# Substitutions in a minibinder against a CULT domain-containing protein

The target was a CULT domain-containing protein from Alphaproteobacteria.

Target sequence: MLQTVGETETDIENATDDGIYCKACGEMVTRSRWRLSMDGHEHVVFNPAGVVFRILCFREAPGIAERGLPSAEFSWFKGYQWSIALCRGCGAHMGWRYMGESEPPIFFGLIKGTLTSSPGGAPGGAPGGKPKSDGRGGS

Starting minibinder sequence: MSAEEERFIAALKSYMPAATPEMLEAALKMFAVISDEDRRELIRLLEAGAEPMEVLELLESIYERQGKDPKITRFVVRFELYHFQ

All structures and binding outcomes described here were predicted computationally, and none was measured.

## Aspartate in place of Glu60

The starting design served as the first reference. Its Glu60, in helix 4, formed a salt bridge with target Arg67 and a hydrogen bond to the backbone of target Gly68. With aspartate there, predicted affinity fell sharply. The candidate could not be placed confidently on the target. Aspartate keeps the charge but is one methylene shorter, probably too short to reach both partners.

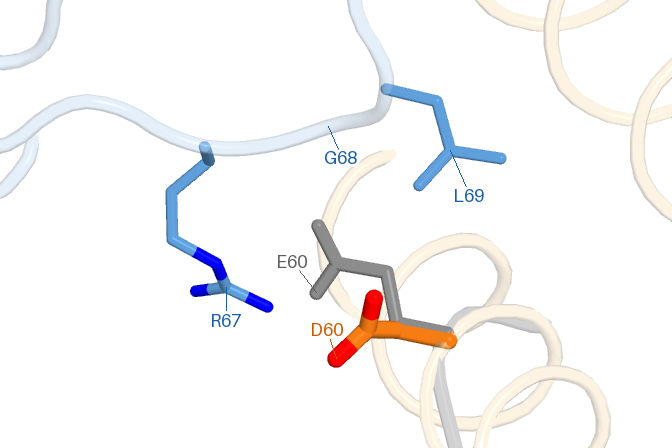
Aspartate (orange) in place of Glu60 (gray), overlaid on the reference pose, with target Arg67, Gly68 and Leu69 in blue. Each close-up shows one of several predicted models, with close polar atoms joined by dashes; the text follows the consensus of the predictions, so the two can differ.

## Isoleucine in place of Phe84

Binder Phe84, in helix 5, lay against target Ile84 and His93, while its backbone hydrogen-bonded to target His93 and Trp96. The isoleucine candidate ranked far worse than the reference. No reliable complex emerged, suggesting that a branched aliphatic group could not stand in for the flat ring.

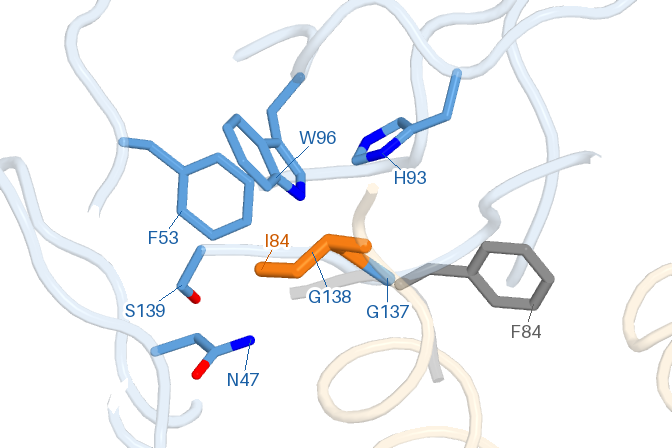
Isoleucine in place of Phe84, with target residues including Asn47, Phe53, His93 and Trp96.

## Lysine in place of Arg78

Arg78, in the binder's helix 5, made a salt bridge with target Glu73. Substituting lysine made predicted binding much stronger, and this candidate became the reference. Lysine formed the same bridge, so the contacts alone did not explain the gain. Its compact charged tip may have fitted better than arginine's broad guanidinium group.

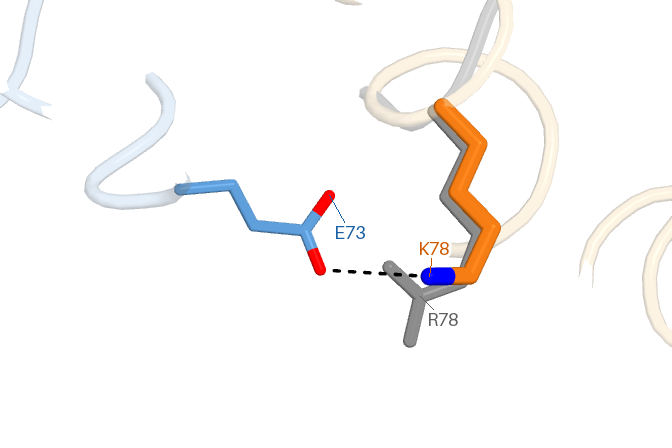
Lysine in place of Arg78, with target Glu73.

## Serine in place of Leu81

Further along helix 5, binder Leu81 rested against target Pro48, Glu73 and Trp82. The serine candidate scored far below the reference, and its position on the target was uncertain. A small hydroxyl-bearing side chain probably could not cover the nonpolar proline and tryptophan rings.

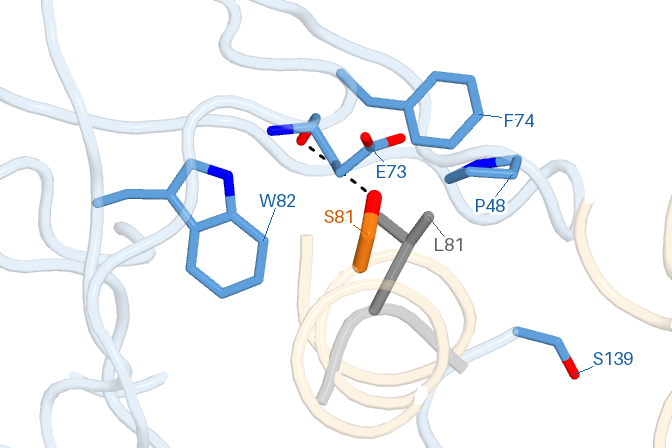
Serine in place of Leu81, with target residues including Pro48, Glu73, Phe74 and Trp82.

## Leucine in place of Glu80

Binder Glu80, also in helix 5, touched target Gly68, Leu69, Trp82 and Ile84 and hydrogen-bonded to the Leu69 backbone. Predicted affinity decreased greatly with leucine. No dependable binding arrangement was found. Leucine offers nonpolar surface, but its side chain cannot hydrogen-bond, which was the likely cost.

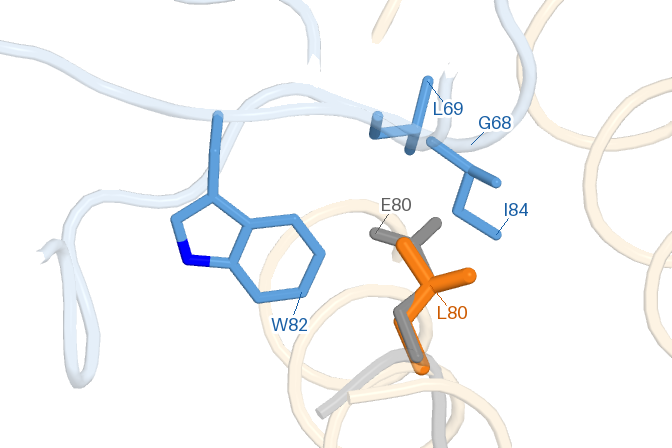
Leucine in place of Glu80, with target Gly68, Leu69, Trp82 and Ile84.

## Lysine in place of Leu56

Leu56, in the binder's helix 4, only grazed target Gly68 and Ile84. Given lysine there, the candidate ranked far worse and lacked a well-defined complex. Such light contacts hardly accounted for the loss. A charge may have been poorly tolerated beside the nonpolar patch, or leucine may have supported the binder's own fold.

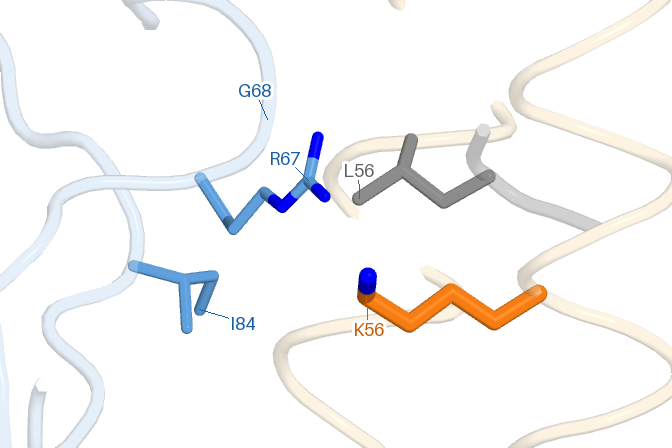
Lysine in place of Leu56, with target Arg67, Gly68 and Ile84.

## Arginine in place of Glu51

This substitution reversed the charge of Glu51, a binder loop residue with no persistent target contact. Predicted affinity rose, and the candidate, carrying both Arg51 and Lys78, became the reference. Arginine found no lasting partner on the target either, leaving the gain unexplained by contacts. A shift in the binder's overall charge was one possible cause.

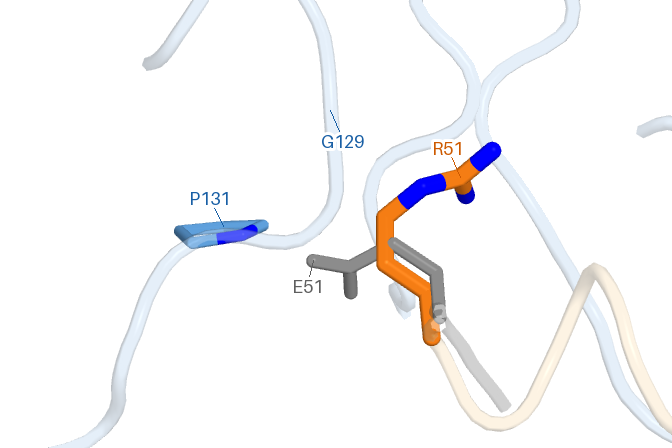
Arginine in place of Glu51, with target Gly129 and Pro131.

## Aspartate in place of Glu60, alongside Arg51 and Lys78

In the updated reference, binder Glu60 still engaged target Arg67 and the Gly68 backbone. Aspartate, tried in this background, again scored far below the reference and gave no trustworthy placement. The repeat supported the inference that this position needed reach as well as charge.

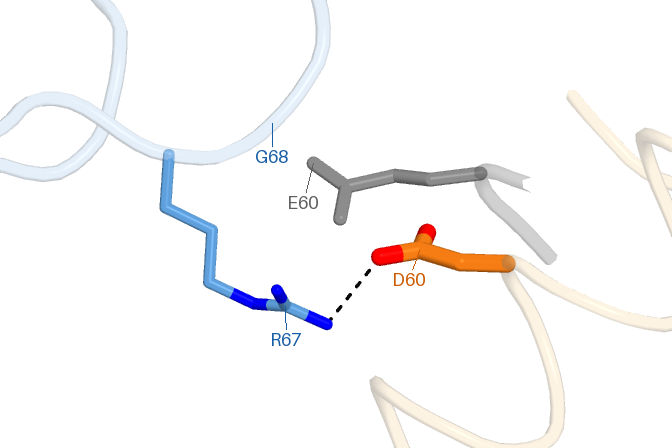
Aspartate in place of Glu60, with target Arg67 and Gly68.

## Glutamate in place of Met53

Binder Met53, in helix 4, leaned on Arg67 and Leu86, both in target strands. Predicted binding was much weaker with glutamate, and the docking became uncertain. Although an acid could in principle pair with the arginine, methionine's flexible, nonpolar chain probably suited the neighboring leucine better.

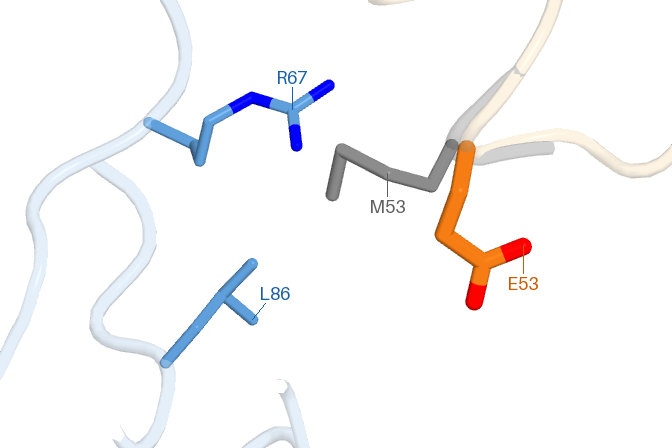
Glutamate in place of Met53, with target Arg67 and Leu86.

## Isoleucine in place of Leu81

Binder Leu81, in contact with target Pro48, Glu73 and Trp82, was exchanged for its isomer. Predicted affinity fell steeply. Isoleucine still touched target Glu73 and Trp82 and added Phe74, but lost Pro48. Together with the serine result, this suggested a need for leucine's shape as well as its hydrophobicity. Branching next to the backbone also suits a helix less well.

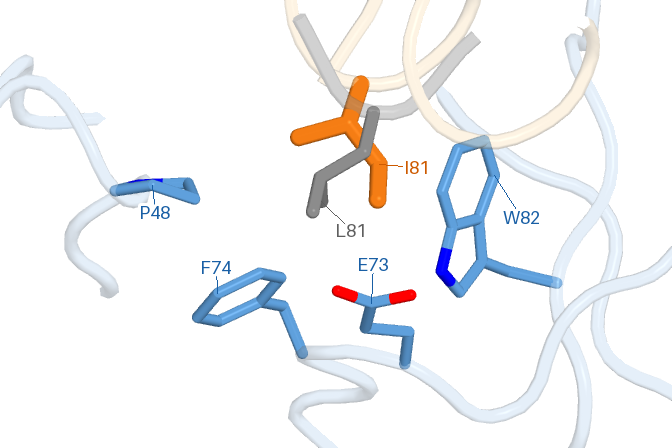
Isoleucine in place of Leu81, with target Pro48, Glu73, Phe74 and Trp82.

## Leucine in place of Phe84

In this reference, binder Phe84 pressed against target Ile84 and hydrogen-bonded through its backbone to target Trp96. The leucine candidate ranked far worse, with no convincing bound position. Leucine is comfortable in helices, so the missing aromatic ring was the simplest explanation covering both substitutions here.

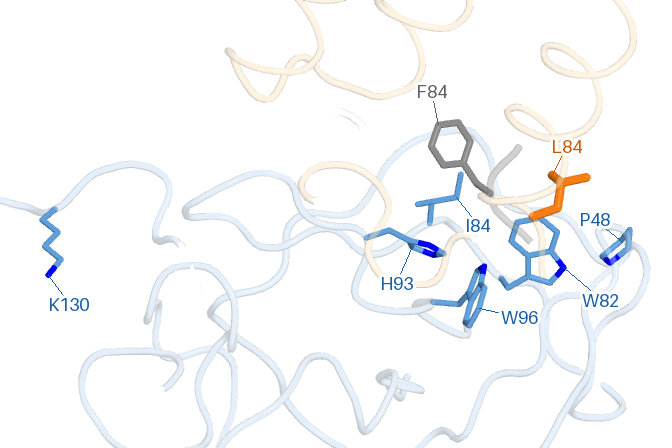
Leucine in place of Phe84, with target residues including Trp82, Ile84, His93 and Trp96.

## Serine in place of Lys78

Binder Lys78 paired with the carboxylate of target Glu73. Changing it to serine brought a large decrease in predicted affinity. Serine made no consistent target contact, although binder Val77 now touched Glu73. That packing apparently could not compensate for the lost salt bridge.

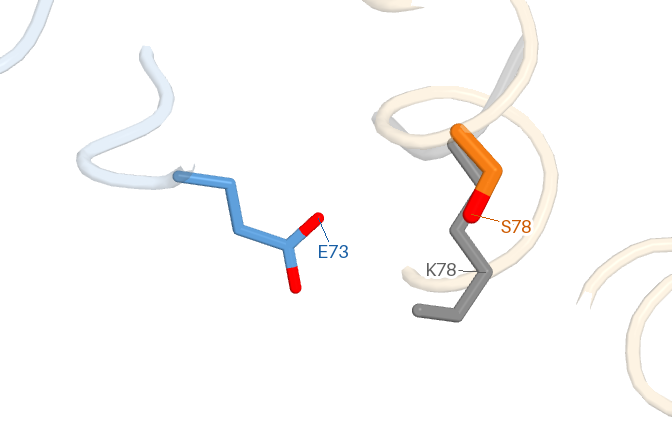
Serine in place of Lys78, with target Glu73.

## Valine in place of Glu80

Binder Glu80 now sat against target Gly68, Leu69 and Trp82, retaining its hydrogen bond to the Leu69 backbone. With valine, the candidate scored far below the reference and could not be positioned reliably. Short and nonpolar, valine presumably lacked both the reach and the chemistry to engage that backbone.

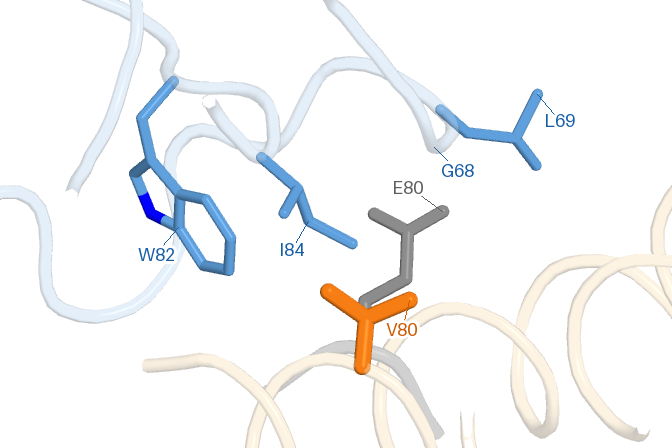
Valine in place of Glu80, with target Gly68, Leu69, Trp82 and Ile84.

## Alanine in place of Gln85

Gln85, the binder's C-terminal residue just beyond helix 5, nestled against target Trp76 and Trp82. It hydrogen-bonded to target Trp96 and the Phe74 backbone, and through its own backbone to target Asn47. Predicted binding became far weaker with alanine. No credible complex remained, probably because a methyl group could neither fill the tryptophan-lined site nor supply the side-chain hydrogen bonds.

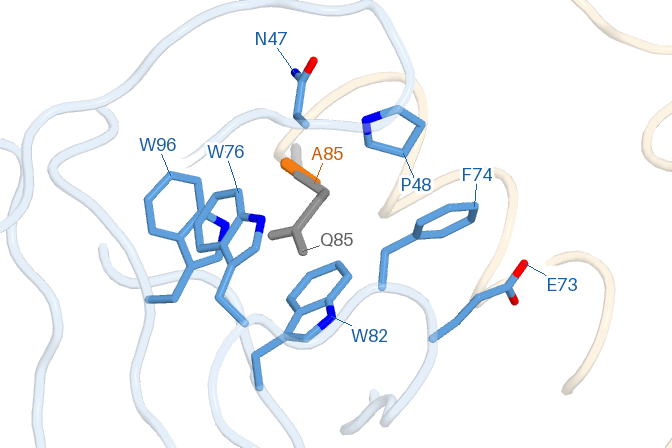
Alanine in place of Gln85, with target residues including Asn47, Phe74, Trp76, Trp82 and Trp96.

## Aspartate in place of Gln85

Aspartate offered a shorter, charged alternative to binder Gln85 among the same target tryptophans and beside the Phe74 backbone. The candidate ranked far worse, and its binding mode was unresolved. Polarity alone seemed insufficient: a carboxylate cannot donate hydrogen bonds as an amide does, and is costly to bury among aromatic rings.

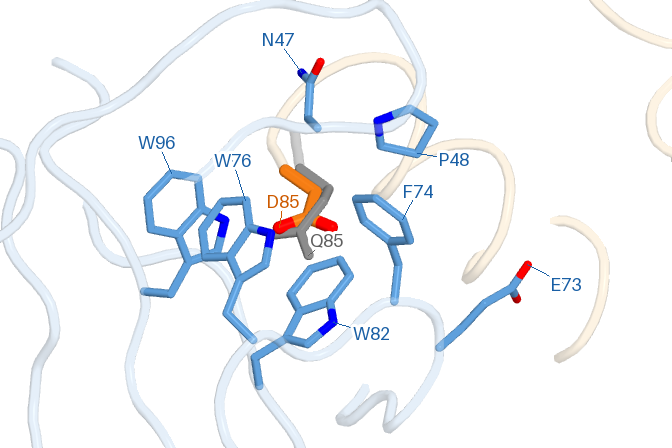
Aspartate in place of Gln85, with target residues including Asn47, Phe74, Trp76, Trp82 and Trp96.

## Tryptophan in place of Glu80

This substitution put an indole ring where binder Glu80 met target Gly68, Leu69 and Trp82. Predicted affinity fell by a wide margin, and the binder had no clear placement. The rigid ring was probably too bulky to fit while preserving the hydrogen bond to the Leu69 backbone.

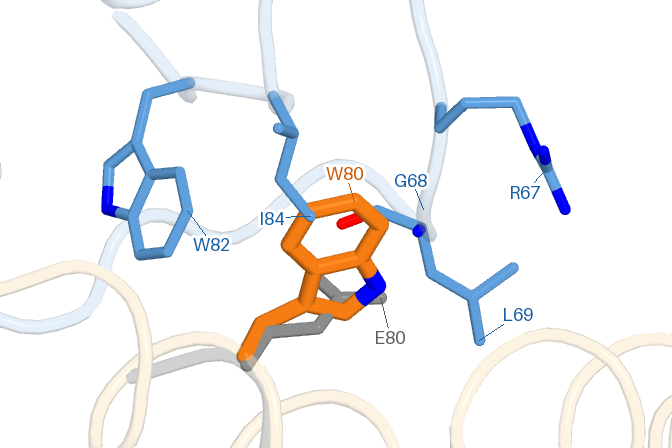
Tryptophan in place of Glu80, overlaid on the reference pose, with target Arg67, Gly68, Leu69, Trp82 and Ile84.

## Glutamine in place of Glu80

Glutamine exchanged the carboxylate of binder Glu80 for an amide, at its contact with target Gly68, Leu69 and Trp82. The candidate scored above the reference and replaced it. Gln80 kept those contacts and the hydrogen bond to the Leu69 backbone, and also reached target Ile84. Elsewhere, binder Glu57 gained packing against target Arg67. Unlike leucine, valine and tryptophan, glutamine preserved glutamate's length and polar tip, and being neutral it was probably easier to bury.

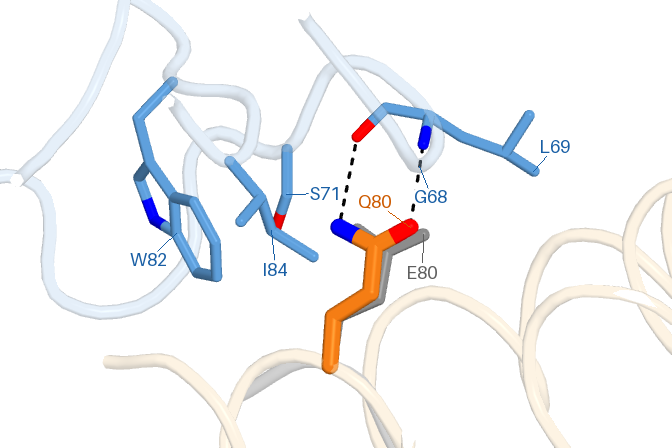
Glutamine in place of Glu80, with target Gly68, Leu69, Ser71, Trp82 and Ile84.

## Arg51, Lys78 and Gln80 together

The best design combined arginine in place of Glu51, lysine in place of Arg78 and glutamine in place of Glu80. It ranked far better than the start, and its interface was predicted with confidence.

Final sequence: MSAEEERFIAALKSYMPAATPEMLEAALKMFAVISDEDRRELIRLLEAGARPMEVLELLESIYERQGKDPKITRFVVKFQLYHFQ

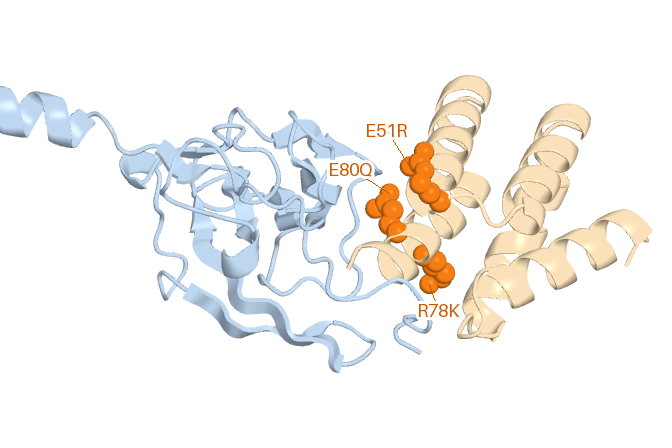
The final complex, with the target in pale blue, the binder in pale orange and side chains differing from the start as orange spheres.

The predictions favored an interface carried by the binder's helices 4 and 5 and its terminal glutamine. On helix 4, they favored nonpolar Met53 against target Arg67 and Leu86, leucine at position 56, and the full length of Glu60 for reaching target Arg67 and Gly68. On helix 5, they favored Lys78 opposite target Glu73, the neutral amide of Gln80 at the target's Leu69 backbone, Leu81 against target Pro48 and Trp82, and aromatic Phe84. Gln85 supplied an amide among the target's tryptophans, while binder Arg51 helped without a steady contact. Binder Glu57, Tyr63, Val76 and Val77 also touched the target but were not varied.

The predictions argued against shortening the side chain at binder position 60 or 85, placing glutamate at 53 or lysine at 56, using serine at 78 or 81, and putting hydrophobic residues at 80. Even swaps between hydrophobic residues at 81 and 84 ranked far worse, suggesting that this target required a close match in shape as well as chemistry.